The target is a formyl transferase from Actinomycetes.

Target sequence: MVGAMTTRFVLITEANSLFGYEFLRRLLADERSVLSAVITRTPGVLCDYYLDDDVQVDVAADARANGVDVYQAEDPNAPEIVEAMRTLAPDYIIVANYQLQVGRALRDVPTVDIINFHPSPLPRYAGLAPYFWMAKNHETQGGVSAIRMSAGLDDGPLIAQQLLSLRGDETADEIRSSHFEASWRLFELVLPTLHDRSYRSWPQDLSLRTYYGAPPQRVLSTA

Starting minibinder sequence: SFDDLVDSALEELSEDFDDEFVDLIADILFAIGDYFDELAGDDEDATERFEYKVDDDESLLLKVVYVSGDDDGPGTDPFIFYVSDAFKDR

All structures and outcomes here are computed predictions, untested by experiment.

## Variant 1

The binder's F81, in its third strand, rests against the target's A160, L186 and L189. What does F81S do?

Result: Predicted affinity is far lower than for the starting sequence, which remains the working design. No reliable binding arrangement emerges, probably because serine is too small and polar to cover this hydrophobic patch.

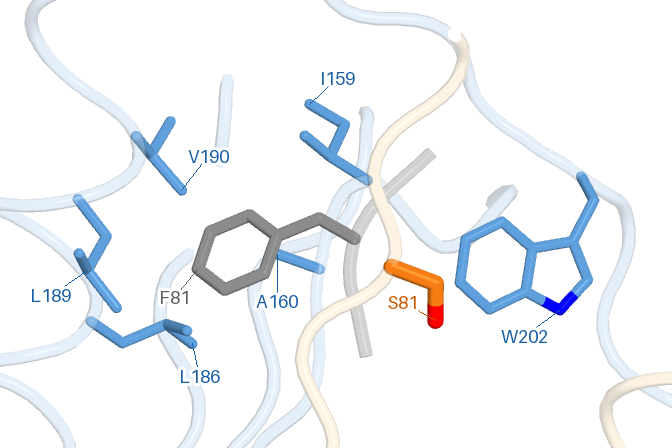
F81S near target A160, L186 and L189, with the old side chain gray, the new one orange and target residues blue. Only one of the repeated predictions is pictured each time, with dashes for its possible hydrogen bonds; the discussion ignores those that don't recur across predictions.

## Variant 2

On the same binder strand, F79 lies against the target's Q162, R185 and L189. How does F79H compare?

Result: It is a much poorer predicted binder, with no dependable placement on the target. Histidine keeps a ring, but its greater polarity likely suits L189 poorly.

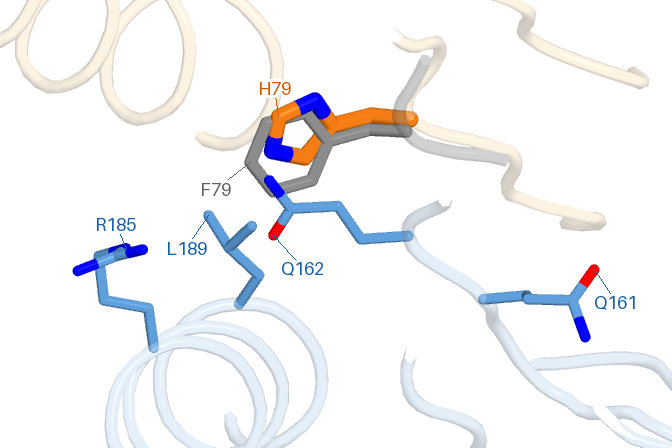
F79H beside target Q162, R185 and L189.

## Variant 3

Binder Y82 pairs its backbone with target R200 and contacts R200, S201 and W202. Its neighbor V83 grazes target T193 and S198 through R200. What follows from Y82F/V83S?

Result: The variant ranks far lower, and its position is uncertain. Losing either the tyrosine hydroxyl or the strand-favoring valine could be responsible.

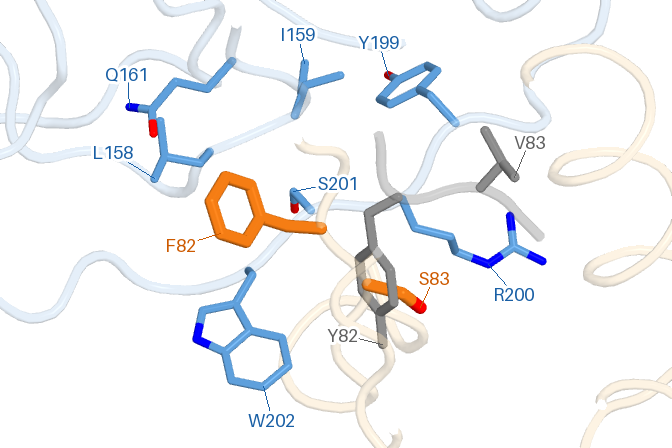
Y82F/V83S near target Y199, R200, S201 and W202.

## Variant 4

Binder I28 brushes target L189 and T193, binder D77 touches target L164 and hydrogen-bonds to S165, and binder F87 meets target D196. Where does I28Y/D77V/F87K rank?

Result: It ranks far lower, with no convincing complex. Valine cannot make aspartate's side-chain hydrogen bonds, which may matter, though the other mutations could contribute.

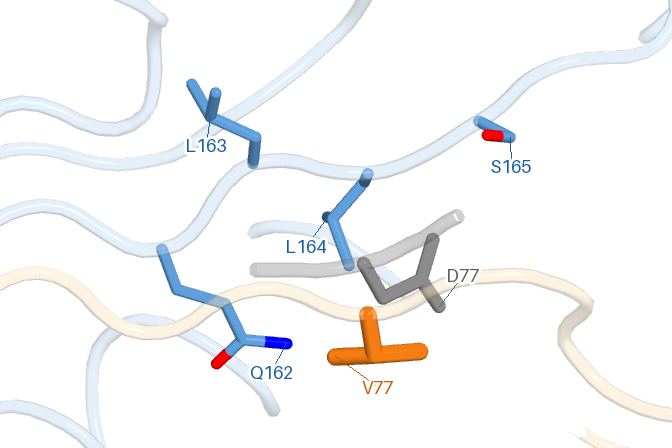
D77V beside target L164 and S165.

## Variant 5

The backbone of binder T76 hydrogen-bonds to target S165, while binder Y82 lies along target R200 through W202. Is T76F/Y82D expected to help or hurt?

Result: It is expected to hurt greatly, and the binding geometry is unresolved. Aspartate might attract R200, but it probably cannot replace a broad aromatic surface. The effect of T76F is not separated.

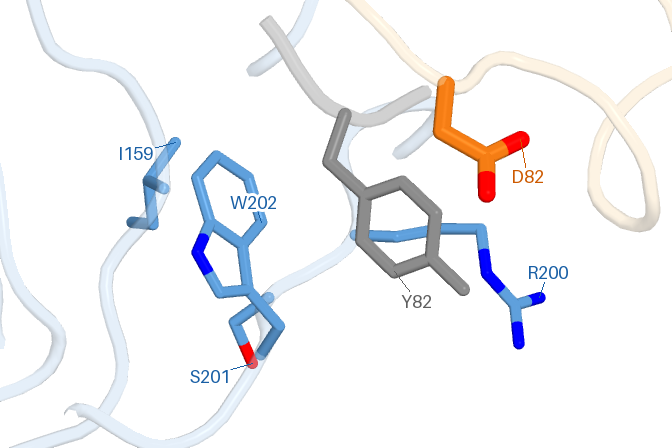
Y82D near target R200, S201 and W202.

## Variant 6

Binder F79 and F81 both touch target L189. Binder S84 pairs its backbone with target S198 and leans on R200. How does F79M/F81L/S84W fare?

Result: It is expected to be a much weaker binder and cannot be placed reliably. Hydrophobicity may not suffice without the rings' shape, or tryptophan may crowd the strand's end.

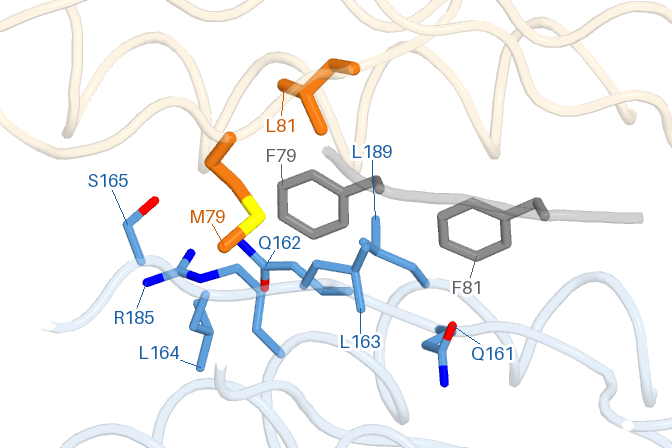
F79M/F81L, overlaid on the earlier design's pose, near target Q162, R185 and L189.

## Variant 7

Binder I28 and V83 both skim target T193, and binder S84 bonds to the backbone of target S198. What happens with I28Q/V83E/S84N?

Result: Predicted affinity is much lower, with no trustworthy arrangement. Making two hydrophobic side chains polar may loosen the packing between the binder's helix and strand.

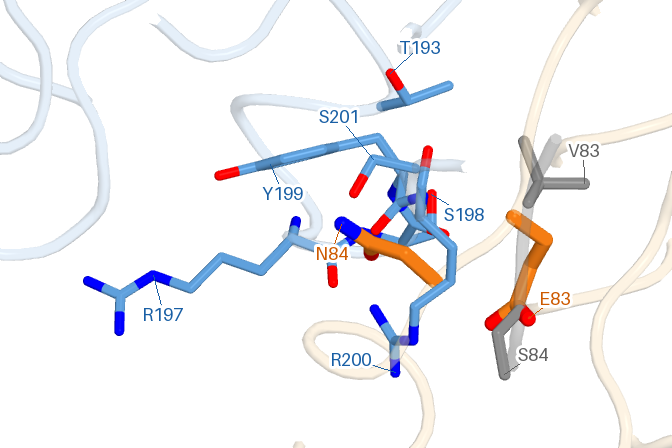
V83E/S84N, overlaid on the earlier design's pose, near target T193, S198 and R200.

## Variant 8

Binder Y35 rests on target R185. Binder I80 and Y82 touch target W202 and pair with the backbones of Q161 and R200, respectively. What does Y35F/I80M/Y82D do?

Result: This is a far poorer predicted binder whose placement is unclear. The recurrence of Y82D makes it a suspect, although it is again accompanied by other mutations.

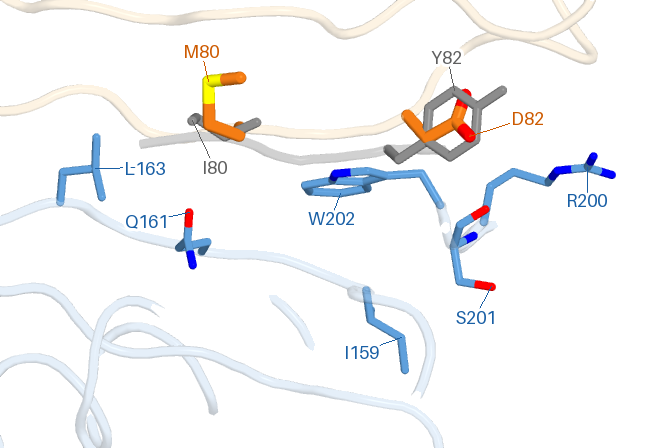
I80M/Y82D near target Q161, R200 and W202.

## Variant 9

S59, in the binder's second strand, only just reaches target R200. How does S59N compare?

Result: Predicted affinity is far higher, and this becomes the working design. N59 still only grazes R200, but binder D77 gains a hydrogen bond from its backbone to target Q162, and binder V83 settles against target S198. The effect may be indirect, since N59's own contacts do not explain it.

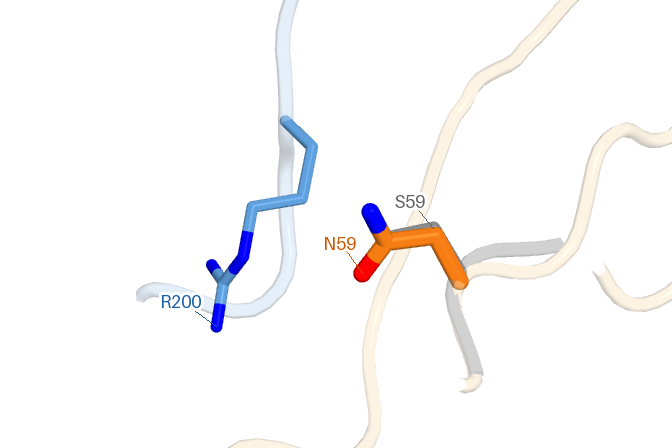
S59N beside target R200.

## Variant 10

Binder Y82 still pairs with target R200 and covers R200 through W202. What is expected of Y82G?

Result: It ranks far below the working design. G82 keeps the backbone bond and adds one to target I159, while binder N59 and L61 now press on target R200 and W202, respectively. The tyrosine's packing disappears, as does that of binder V83 against target S198. Backbone pairing apparently cannot replace the side chain, and glycine may also loosen the strand.

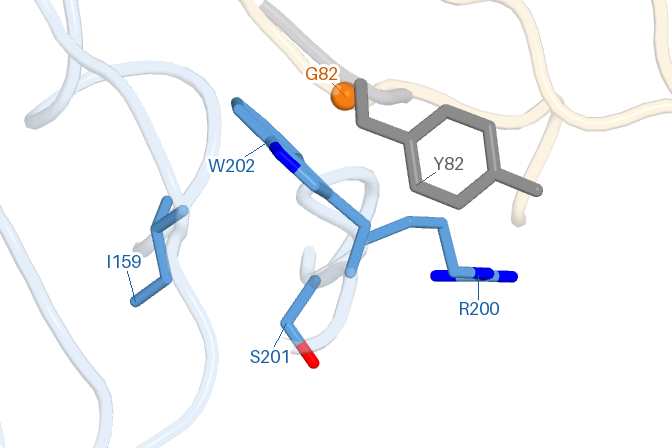
Y82G near target I159, R200 and W202.

## Variant 11

Binder T76 now only brushes target S165, while binder I80 and Y82 pair with target strands and contact W202. How does T76W/I80Q/Y82D fare?

Result: It is expected to be a far weaker binder, and no reliable complex emerges. Two polar replacements probably cover W202 poorly, though T76W may contribute.

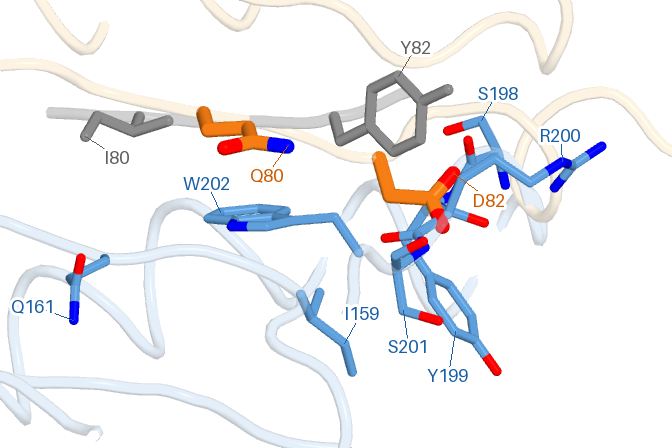
I80Q/Y82D, overlaid on the earlier design's pose, near target Q161, R200 and W202.

## Variant 12

Binder N59 makes only glancing contact with target R200. Is N59W expected to help or hurt?

Result: It is expected to hurt greatly, leaving the binder's position uncertain. Tryptophan can stack on arginine, but may be too bulky here.

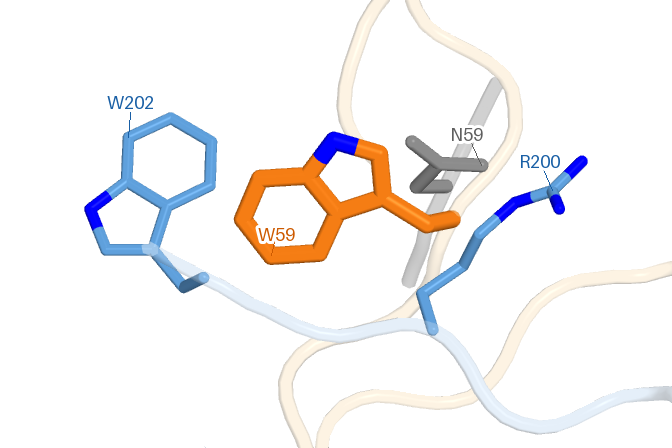
N59W near target R200 and W202.

## Variant 13

Binder N59 grazes target R200, and binder D77 touches target L164 while hydrogen-bonding to Q162 and S165. What follows from N59D/D77M?

Result: Predicted affinity is much lower. D59 forms no salt bridge with R200, and M77 retains only the L164 contact. Binder T76 gains a backbone bond to S165, while binder V83 loses its packing against target S198. The lost D77 bonds are a plausible cause, but so is the new charge at 59.

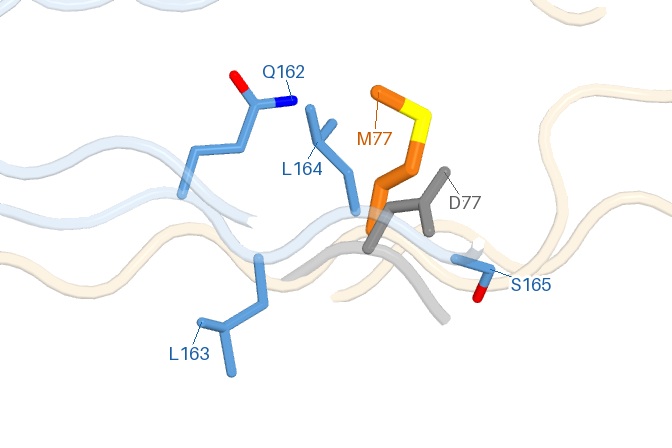
D77M beside target Q162, L164 and S165.

## Variant 14

I32, in the binder's second helix, contacts target L189, and binder V83 contacts target S198. Where does I32V/V83L rank?

Result: It ranks higher and becomes the working design, with N59 retained. V32 still meets L189, while L83 rests against target T193. Leucine's longer reach may fill this space better, although neither mutation is tested alone.

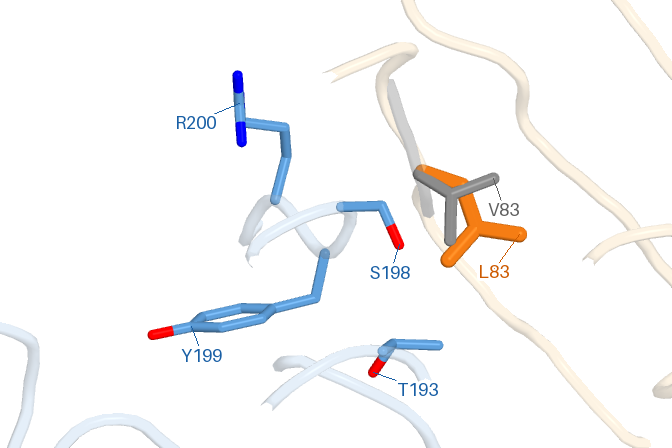
V83L near target T193 and S198.

## Variant 15

Binder F36 skims target Q162, and A86, in a binder loop, sits against target S198. What does F36Q/A86D do?

Result: It is a poorer predicted binder and is set aside. Q36 has no lasting target contact, and D86 bonds through its backbone to target R200. Other new contacts include a salt bridge from binder R90 to target D113, but binder F21 and L24 lose their packing against target S198 and P192, respectively. A less well seated helix may outweigh the gains.

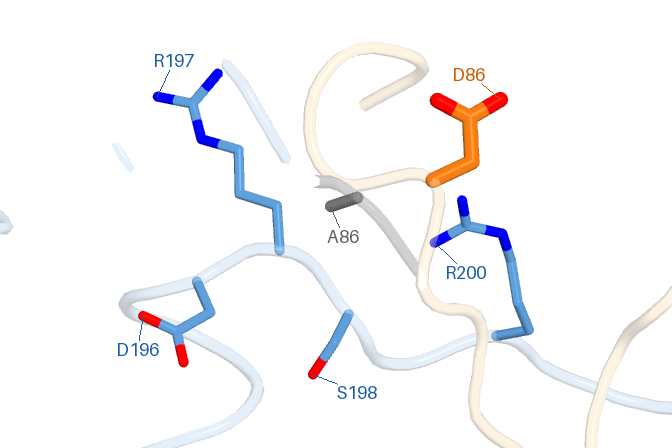
A86D near target D196, S198 and R200.

## Variant 16

Binder D77 hydrogen-bonds to target Q162 and S165, and binder F81 covers target A160 and L189. How does D77L/F81L compare?

Result: It ranks far lower. L77 keeps the backbone bond to Q162 and touches target L164 and S165, but loses the S165 bonds. L81 merely brushes target I159, A160 and T193. Despite added contacts from binder P78 and F79, an underfilled hydrophobic patch may be costly, as may the loss of aspartate.

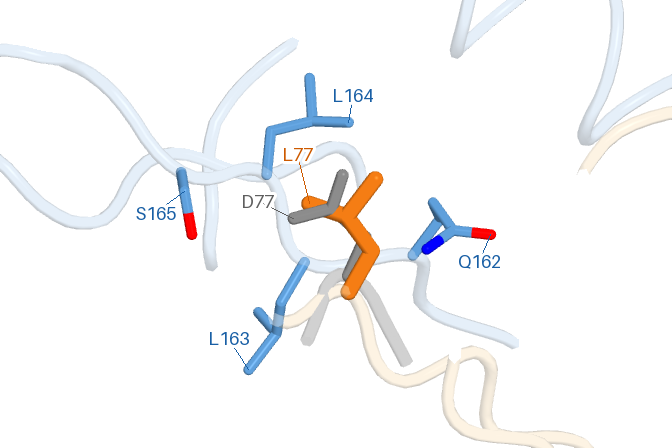
D77L beside target Q162, L164 and S165.

## Variant 17

Binder L61 has no consistent target contact. Binder P78 pairs with and rests on target L163, while binder I80 pairs with target Q161 and touches W202. What happens with L61M/P78T/I80L?

Result: This is a better predicted binder, and all three mutations are kept. M61 joins L80 against W202, and T78 and L80 preserve the backbone pairing. Binder T76 now pairs with target S165, while binder D77 trades its earlier hydrogen bonds for a side-chain bond to target Q162. Fuller coverage of W202 or longer strand pairing could explain the gain.

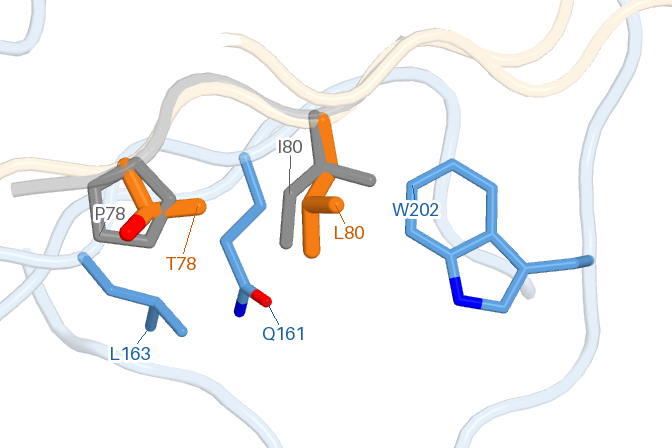
P78T/I80L near target Q161, L163 and W202.

## What the target wants

The best design carries I32V/S59N/L61M/P78T/I80L/V83L and has far higher predicted affinity than the start.

Final sequence: SFDDLVDSALEELSEDFDDEFVDLIADILFAVGDYFDELAGDDEDATERFEYKVDDDENLMLKVVYVSGDDDGPGTDTFLFYLSDAFKDR

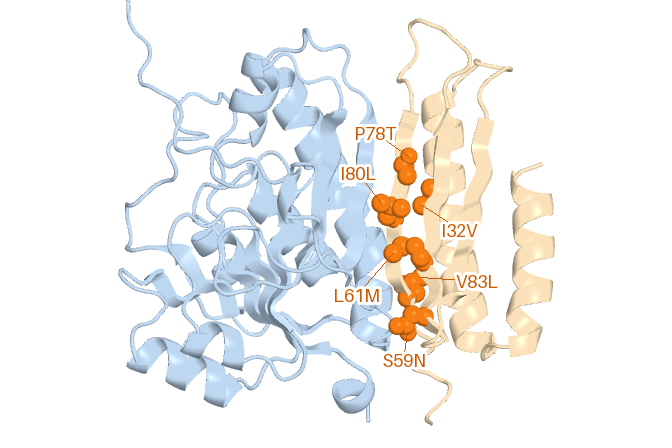
The final complex, with the target pale blue, the binder pale orange and side chains that differ from the start as orange spheres.

The predictions favor a binder strand, positions 76 to 84, whose backbone pairs with target S165, L163, Q161, R200 and S198. Along it they favor aromatic side chains: F79 and F81 over the patch around target L189, and Y82 along target R200 through W202. Single mutations support each of these, as they do asparagine over serine or tryptophan at binder position 59.

Evidence from combined mutations is less direct. It favors hydrophobic binder residues M61 and L80 against target W202, L83 against target T193 and V32 against target L189, along with a hydrogen-bonding aspartate at binder position 77.

The predictions argue against small or polar replacements for the binder's three central aromatics and against a bulky ring at 59. More tentatively, they disfavor leucine at 81, hydrophobic residues at 77, and peripheral contacts gained at the expense of helix packing.